Client: My target is a carrier domain-containing protein from Actinomycetes, possibly just one domain of it.

Target sequence: MTTSDIASLTQDDLTAWCRQAVAELLEIPVADVDPAADFDRLGLDSALAVSLLIDIEERYGVDLPPEALFENPTLNAVSAYLHTAIQQQRGQ

Starting nanobody: QVQLVETGGGLVQAGGSLRLSCAASGNIATFNILGWYRQAPGKQRELVAAISSRGYTRYADSVQGRFTISRDNAKNAVYLQMNSLTPEDTAVYFCNAIRLLRGGRYSYENYWGQGTQVTVSS

The two are predicted to dock like this:
């Protein structure tokens, strides 16, 4: 994904990708990944959350605090946080 | 290269309390997430409680309000206070520490203790 493509992403784009990534990590259908549910309720433990964080950083070329998913424990919260991080780190 | 050693497990009557301790050989202030997991016979290991470097805590629904995670950077230790114990809390409890590495390739270190048995009798 190019720098120009990253800068144009919407929060909805980020939610869709992260939702699919979570579905793959949990081995469940994407339709079962509720973007408003706490990660604990979805079964996403701390090790899986770190795996998701690494995948996000690699996908979007951003540096996130390791606590980001811990402190933003839903896909909706993560997507909002990530959208801001992308604009600050990649949108310039 | 970091060692985690759990203590404080044992046999306790239902309704009782235990305090688990996890001693670390490295500086726990450098870890981004410290936590406790448990595994009962025939079940998958599950998160019990975790604490971030900034003090944010999370708990499994089944232990919320009964268990408290804390850390003491000066003593280089993580604690789990377990109150109102039930037989369903019987498991091996593991200390866990996660540190994100940012140099070069994105990666992380994930350390586990050997575990301590907690047995809650009815």
């Amino acid at each position: 994904m190019t720098t120009s493509d990253i800068a144009s992403l919407t929060q909805d784009d980020l939610t869709a990708w992260c939702r699919q990534a979570v579905a793959e990590l949990l081995e469940i259908p994407v339709a079962d990944v509720d973007p408003a549910a706490d990660f604990d309720r979805l079964g996403l433990d701390s090790a899986l959350a770190v795996s998701l964080l690494i995948d996000i950083e690699e996908r979007y070329g951003v540096d996130l605090p390791p606590e980001a998913l811990f402190e933003n424990p839903t896909l909706n919260a993560v997507s909002a946080y990530l959208h801001t991080a992308i604009q600050q780190q990649r949108g310039q | 290269q970091v060692q985690l050693v759990e203590t404080g497990g044992g046999l306790v009557q239902a309704g009782g309390s235990l305090r688990l301790s996890c001693a670390a050989s490295g500086n726990i202030a450098t870890f981004n997430i410290l936590g406790w997991y448990r595994q009962a016979p025939g079940k998958q290991r599950e998160l019990v409680a975790a604490i971030s470097s900034r003090g944010y805590t999370r708990y499994a629904d089944s232990v919320q309000g009964r268990f408290t995670i804390s850390r003491d950077n000066a003593k280089n230790a993580v604690y789990l206070q377990m109150n109102s114990l039930t037989p369903e809390d019987t498991a091996v409890y593991f200390c866990n520490a996660i540190r994100l590495l940012r140099g070069g390739r994105y990666s992380y270190e994930n350390y586990w203790g050997q575990g301590t048995q907690v047995t809650v009798s009815s």

What is the site like?

Consultant: It is mostly helical, with hydrophobic residues such as Val50, Ile54, Pro66 and Phe70 among many acidic ones. Numbering runs sequentially along each chain, without an antibody scheme. Every structure and outcome here is a model's prediction, untested by experiment.

Client: The first mutant has Y106R and N110E, both in CDR3. The starting design has no reliable pose, so neither old residue has known contacts. True or false: the swaps would cost binding.

Consultant: False; it gains predicted binding and becomes the parent, the best design so far. Arg106 forms salt bridges with target Glu57 and Asp63, while Glu110 only grazes target Ala47. Charge pairing probably helps, though neither swap is tried alone.

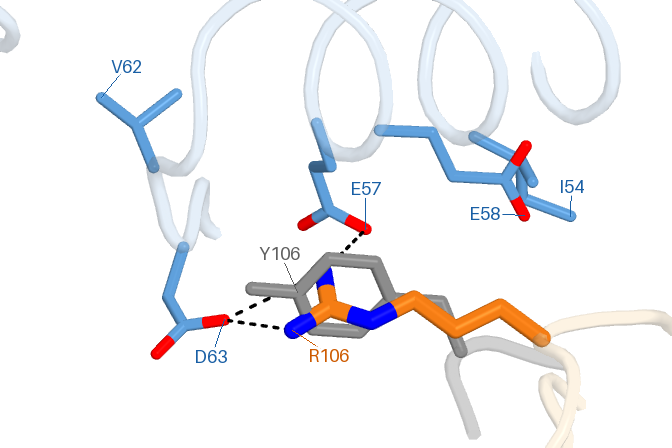
Y106R by target Glu57 and Asp63, with the old side chain gray, the new orange and target residues blue. Each close-up shows one of several predicted models, with close polar atoms joined by dashes; a bond that most other predictions lack is treated as absent in the text.

Client: Take Y56F, R102S and Y108D. Tyr56, in CDR2, lies against target Glu67 and hydrogen-bonds to Glu71. In CDR3, Arg102 pairs with target Glu57, and Tyr108 covers target Ala47, Val50 and Ile54. Does this mutant outperform the parent?

Consultant: No, it is predicted to underperform badly, with no dependable pose. Putting an acid on a hydrophobic patch and removing a salt bridge are both plausible causes.

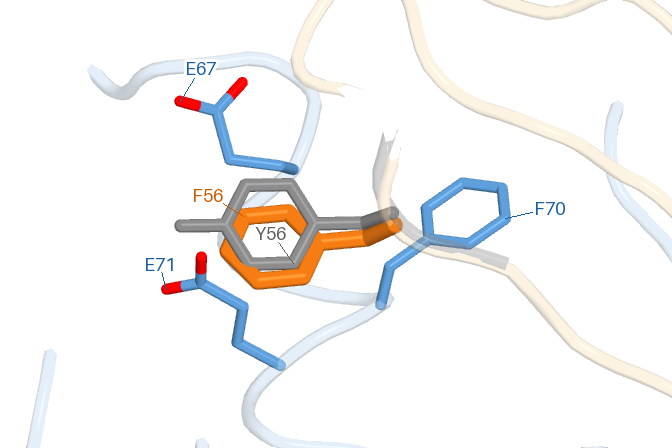
Y56F, laid onto the parent's pose, by target Glu67, Phe70 and Glu71.

Client: What about Y59N with Y108G? Tyr59, in CDR2, just brushes target Asp40, and Tyr108 covers that patch. Does the mutant bind more tightly?

Consultant: No, far less tightly in the prediction, and it finds no clear pose. I suspect Gly108, which has no side chain to cover the patch.

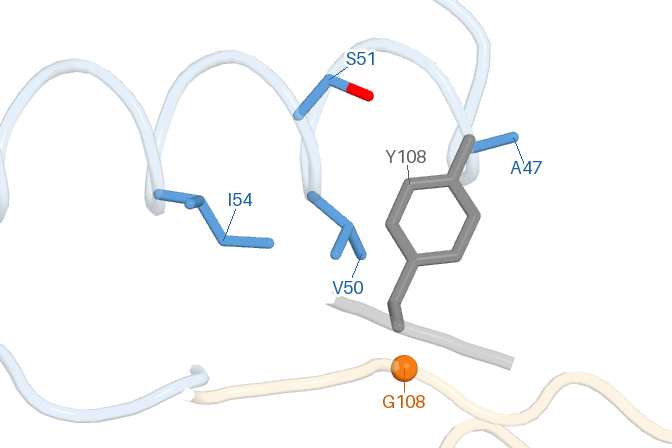
Y108G by target Ala47, Val50 and Ile54.

Client: Can you tell me whether R54N with R99L damages the interface? Arg54, in CDR2, has a salt bridge to target Glu67; Arg99, in CDR3, has no lasting contact.

Consultant: No, predicted binding benefits, and this becomes the parent. Asn54 hydrogen-bonds to Glu67, and Leu99 makes no stable contact either. Binder Leu47 gains target Asp45, while binder Arg58 loses its salt bridge to target Asp38. The contacts don't clearly explain the gain.

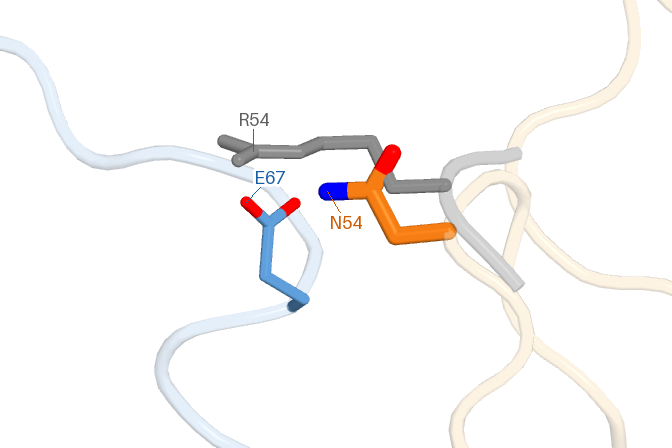
R54N by target Glu67.

Client: Asn32, in CDR1, rests on target Pro66. True or false: N32D would cost binding.

Consultant: False; predicted binding rises, so we keep it. Asp32 still rests on Pro66. Binder Ile33 joins it, Arg102 pairs with target Asp63, and Arg106 reaches target Ile54, though Asn54 loses its hydrogen bond. The benefit may be indirect, through how the loops settle.

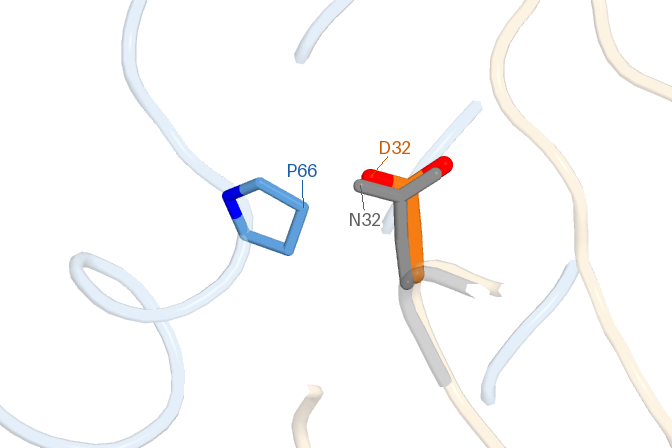
N32D by target Pro66.

Client: Leu100, in CDR3, sits against target Val50, Ile54 and Pro66. Does L100Y outperform the parent?

Consultant: No, it is predicted to underperform. Tyr100 reaches target Leu53 and hydrogen-bonds to Glu57, but leaves Val50. Binder Ile98 also loses Val50, and Ile33 loses Pro66. The larger ring probably disrupts the hydrophobic fit.

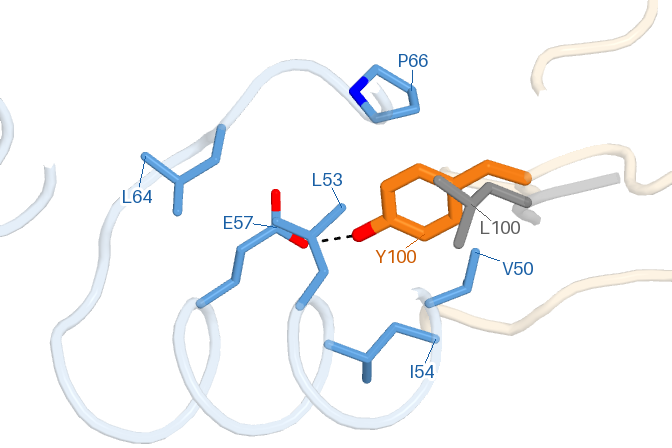
L100Y by target Val50, Leu53, Ile54, Glu57 and Pro66.

Client: Consider Y56E with Y108D. Tyr56 contacts target Glu67, Phe70 and Glu71; Tyr108 covers target Ala47 and Val50. Is binding tighter?

Consultant: No, it is predicted to be far weaker, with no credible pose. Both swaps trade a ring for a negative charge facing an acidic target, so repulsion and lost packing are likely.

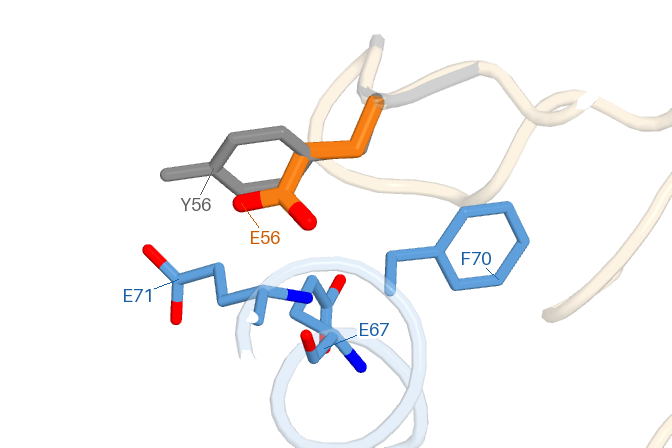
Y56E, laid onto the parent's pose, by target Glu67, Phe70 and Glu71.

Client: Ser52 and Arg58, in CDR2, both touch target Phe70. Would S52T with R58K damage the interface?

Consultant: Yes, predicted binding suffers. Both keep Phe70, and Thr52 adds target Glu67, but binder Ile33 loses target Ser46 and Pro66. Threonine's extra methyl may shift the fit, though lysine could equally be responsible.

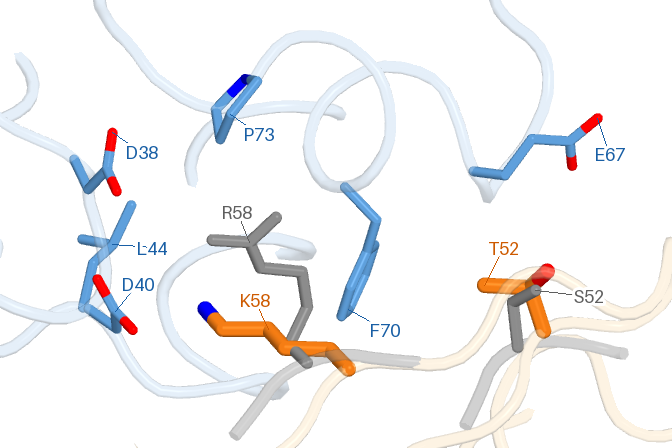
R58K and S52T by target Asp38, Leu44, Glu67 and Phe70.

Client: Asn54 lies against target Glu67. True or false: N54K would cost binding.

Consultant: False; predicted binding improves, giving a new parent. Lys54 lies against Glu67 and hydrogen-bonds to it through its own backbone. Binder Ser52 gains a hydrogen bond there too, although Ile33 loses contacts. No lysine salt bridge appears, so better seating of CDR2 may matter more than charge.

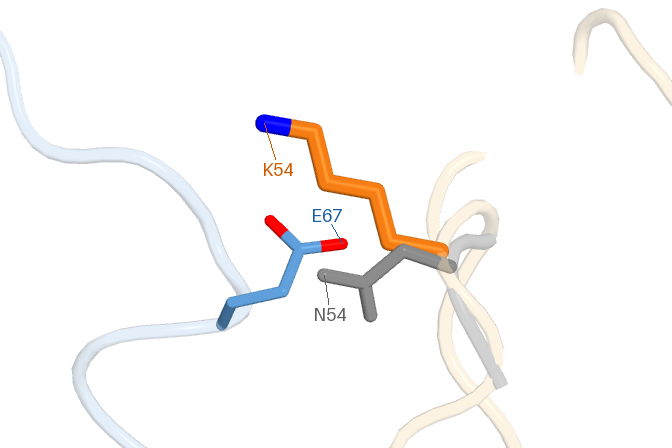
N54K by target Glu67.

Client: Now I51L, Y56H and Y108N. Ile51, in CDR2, skims target Phe70; Tyr56 spans target Glu67, Phe70 and Glu71; Tyr108 covers target Ala47, Val50 and Ile54. Does this outperform the parent?

Consultant: No, it falls far behind in predicted binding and has no reliable pose. Polar asparagine seems a poor cover for that patch, but the other swaps may contribute.

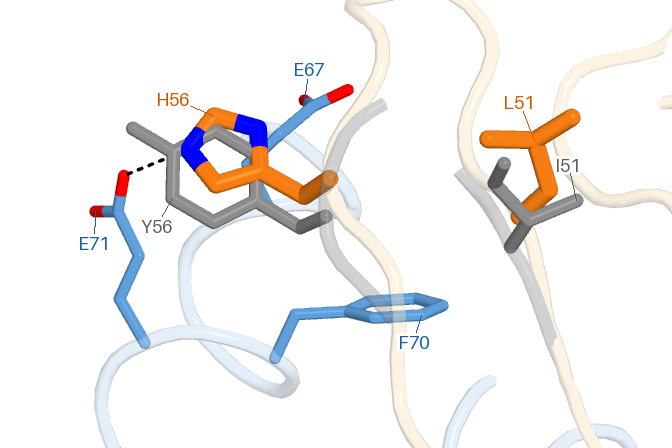
Y56H and I51L by target Glu67, Phe70 and Glu71.

Client: And Y108Q alone, replacing the ring over that same patch? Does it bind more tightly?

Consultant: No, much less tightly by prediction, and the pose becomes uncertain. This isolates position 108: glutamine apparently cannot replace tyrosine's broad, flat surface. Losing that ring could also account for the earlier mutants that lacked it.

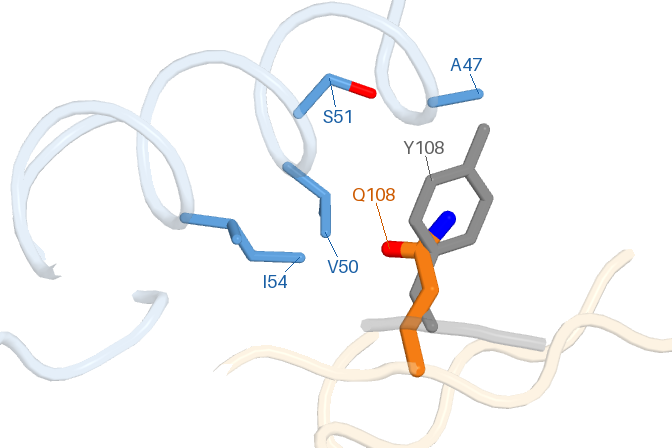
Y108Q by target Ala47, Val50 and Ile54.

Client: Would A50T, I98M and R102Y damage the interface? Ala50, in CDR2, touches target Phe70. In CDR3, Ile98 meets target Ser46, Ala47 and Val50, while Arg102 pairs with target Glu57 and hydrogen-bonds to the Leu64 backbone.

Consultant: Yes, predicted binding suffers severely, leaving no trustworthy pose. Crowding at 50, a changed shape at 98 and lost charge at 102 are all candidates.

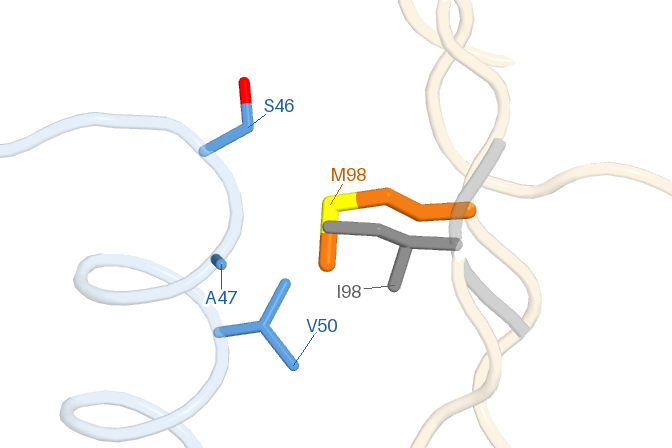
I98M by target Ser46, Ala47 and Val50.

Client: Binder Ala50 and Ser52 both touch target Phe70, and Ser52 hydrogen-bonds to target Glu67. True or false: A50V with S52L would cost binding.

Consultant: True, much predicted binding is lost. Both still touch Phe70, and Leu52 reaches target Pro66, but the serine's hydrogen bond goes. Binder Tyr56 also loses its Glu67 contact and its bond to Glu71. The added bulk probably pushes CDR2 out of place.

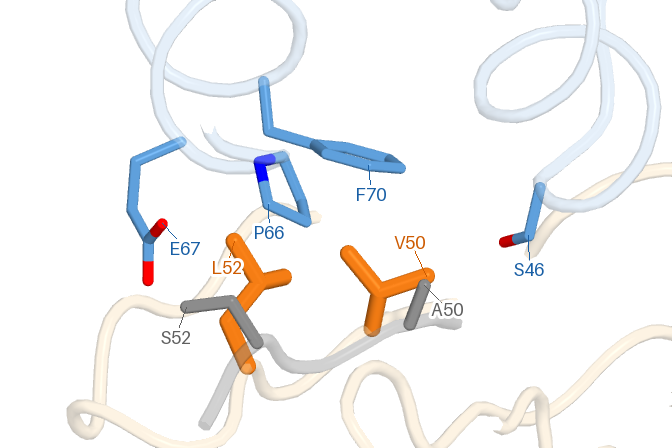
S52L and A50V by target Ser46, Pro66, Glu67 and Phe70.

Client: Thr57, in CDR2, grazes target Phe70, and Ile98 meets target Ser46, Ala47 and Val50. Does T57K with I98A outperform the parent?

Consultant: No, it is predicted to do far worse, without a clear pose. Alanine likely leaves a gap where isoleucine sat, though Lys57 isn't cleared.

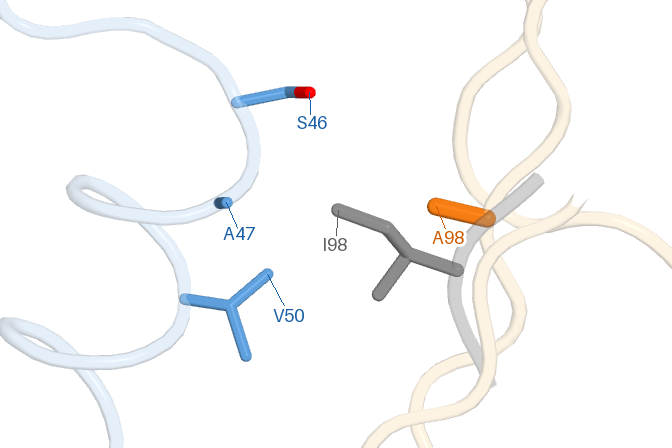
I98A by target Ser46, Ala47 and Val50.

Client: Try Y56V, T57P and L100I. Tyr56 contacts target Glu67 and Phe70 and hydrogen-bonds to Glu71; Thr57 grazes Phe70; Leu100 touches target Val50, Ile54 and Pro66. Is binding tighter?

Consultant: Yes, it is predicted to be tighter, and all three carry forward. Val56 keeps tyrosine's partners without the hydrogen bond, Pro57 still grazes Phe70, and Ile100 keeps only Val50. Binder Ile33 regains target Ser46 and Pro66, and Asp61's backbone bonds to target Asp40, while Arg102 loses Glu57 and Leu64. Compact side chains may let the whole face settle better.

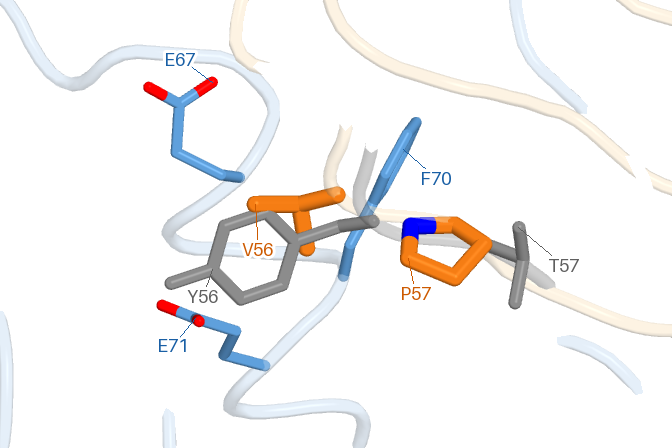
Y56V and T57P by target Glu67, Phe70 and Glu71.

Client: Val56 now touches target Glu67, Phe70 and Glu71, and Ile100 target Val50. Would going back with V56Y and I100L damage the interface?

Consultant: Yes, predicted binding suffers. The Glu71 hydrogen bond and leucine's wider contacts return, but binder Ser52 loses its bond to Glu67, and Arg105 its salt bridge to target Glu58. Pro57 remains, so Val56, Ile100 or both evidently contribute.

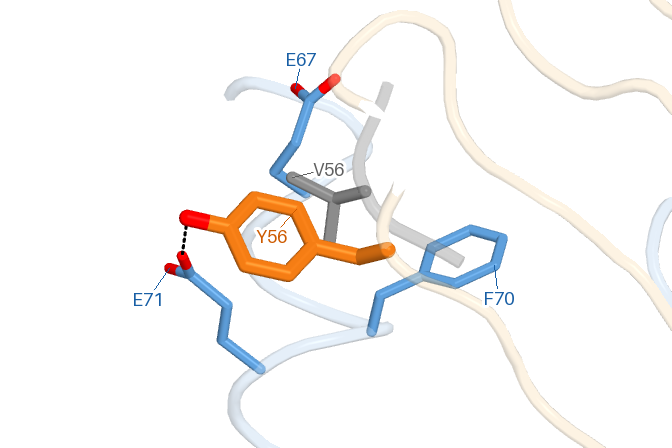
V56Y by target Glu67, Phe70 and Glu71.

Client: True or false: V56N alone, at that same spot by target Glu67, Phe70 and Glu71, would cost binding.

Consultant: True, predicted binding drops. Asn56 hydrogen-bonds to Glu67 and keeps Phe70, but leaves Glu71. Binder Arg58 and Asp61 lose their bonds to target Leu44 and Asp40. Nonpolar packing seems worth more here than a hydrogen bond.

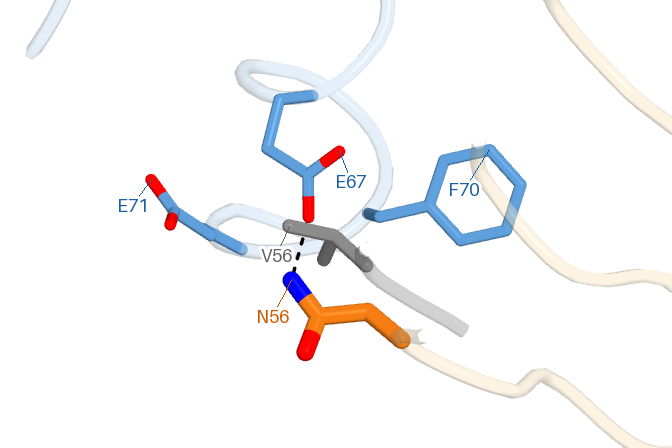
V56N by target Glu67, Phe70 and Glu71.

Client: What of A50G, R58L and I100L? Ala50 and Arg58 touch target Phe70, Arg58 also bonds to the target's Leu44 backbone, and Ile100 touches target Val50. Does this outperform the parent?

Consultant: No, it is predicted to underperform. Gly50 scarcely reaches Phe70, Leu58 keeps Phe70 without the hydrogen bond, and Leu100 keeps Val50. Binder Arg105 also loses target Glu58. Any of these losses could matter.

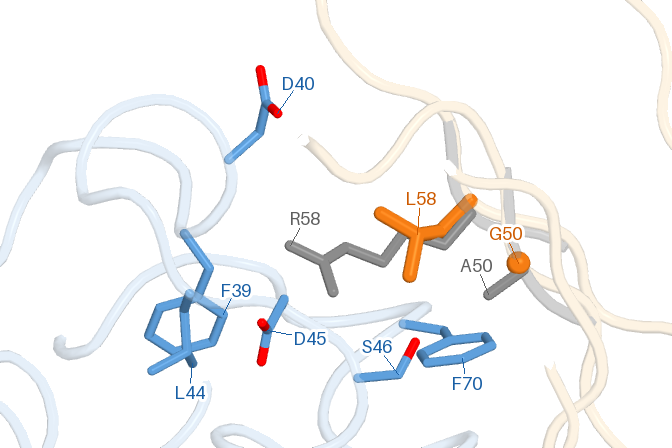
R58L and A50G by target Leu44, Asp45, Ser46 and Phe70.

Client: Take I98F, Y108F and E110R. Ile98 meets target Ser46, Ala47 and Val50; Tyr108 covers the latter two; Glu110 brushes Ala47. Is binding tighter?

Consultant: No, it is predicted to be far weaker, with no dependable pose. Phe98 may be too bulky, but the missing hydroxyl at 108 or reversed charge at 110 could also be responsible.

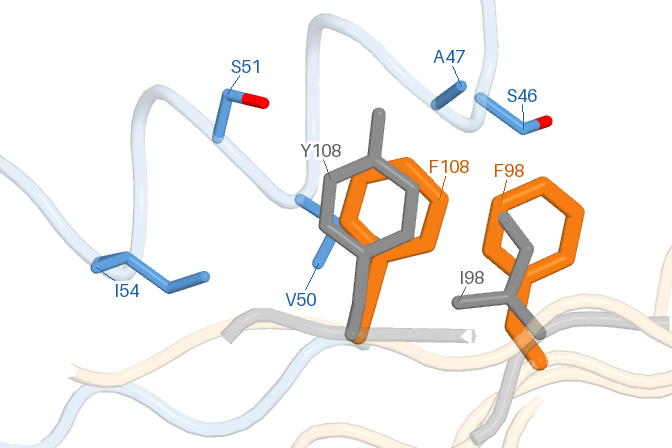
I98F and Y108F by target Ser46, Ala47, Val50 and Ile54.

Client: Which design is best overall?

Consultant: The one carrying N32D, R54K, Y56V, T57P, R99L, L100I, Y106R and N110E. Its predicted binding is far better than the starting design's, and its modelled interface is confident.

Final sequence: QVQLVETGGGLVQAGGSLRLSCAASGNIATFDILGWYRQAPGKQRELVAAISSKGVPRYADSVQGRFTISRDNAKNAVYLQMNSLTPEDTAVYFCNAILILRGGRRSYEEYWGQGTQVTVSS

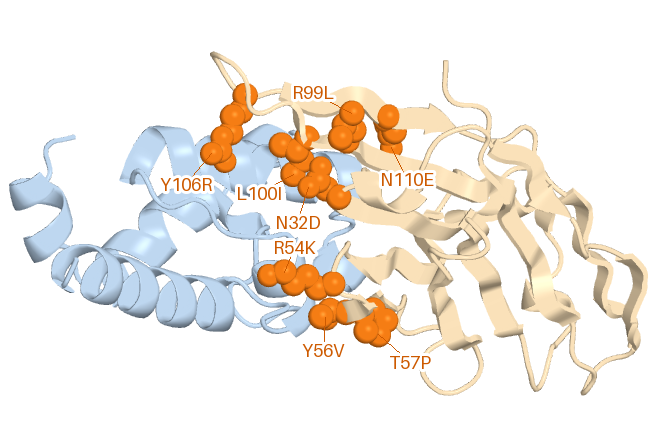
The final complex, target pale blue and binder pale orange, with side chains that differ from the start as orange spheres.

Client: So what does this target want from a binder?

Consultant: The predictions favor two well-fitted hydrophobic patches with polar contacts around them. Over target Ala47 and Val50, they favor binder Tyr108 and Ile98, with Ile100 alongside. Around target Phe70, they favor Ile33, small Ala50 and Ser52, compact Val56, and Arg58, which also bonds to the target's Leu44 backbone. Binder Ser52 and Lys54 meet target Glu67, while framework Tyr37 and Leu47 rest on target Asp45. At the acidic edge, binder Arg102 and Arg106 pair with target Asp63, and Arg105 with target Glu58.

They disfavor replacing Tyr108, tyrosine at 100, asparagine at 56 and, judging from combined swaps, changing Ile98 or adding bulk at 50 and 52. Above all, avoid trading snug hydrophobic packing for an extra hydrogen bond.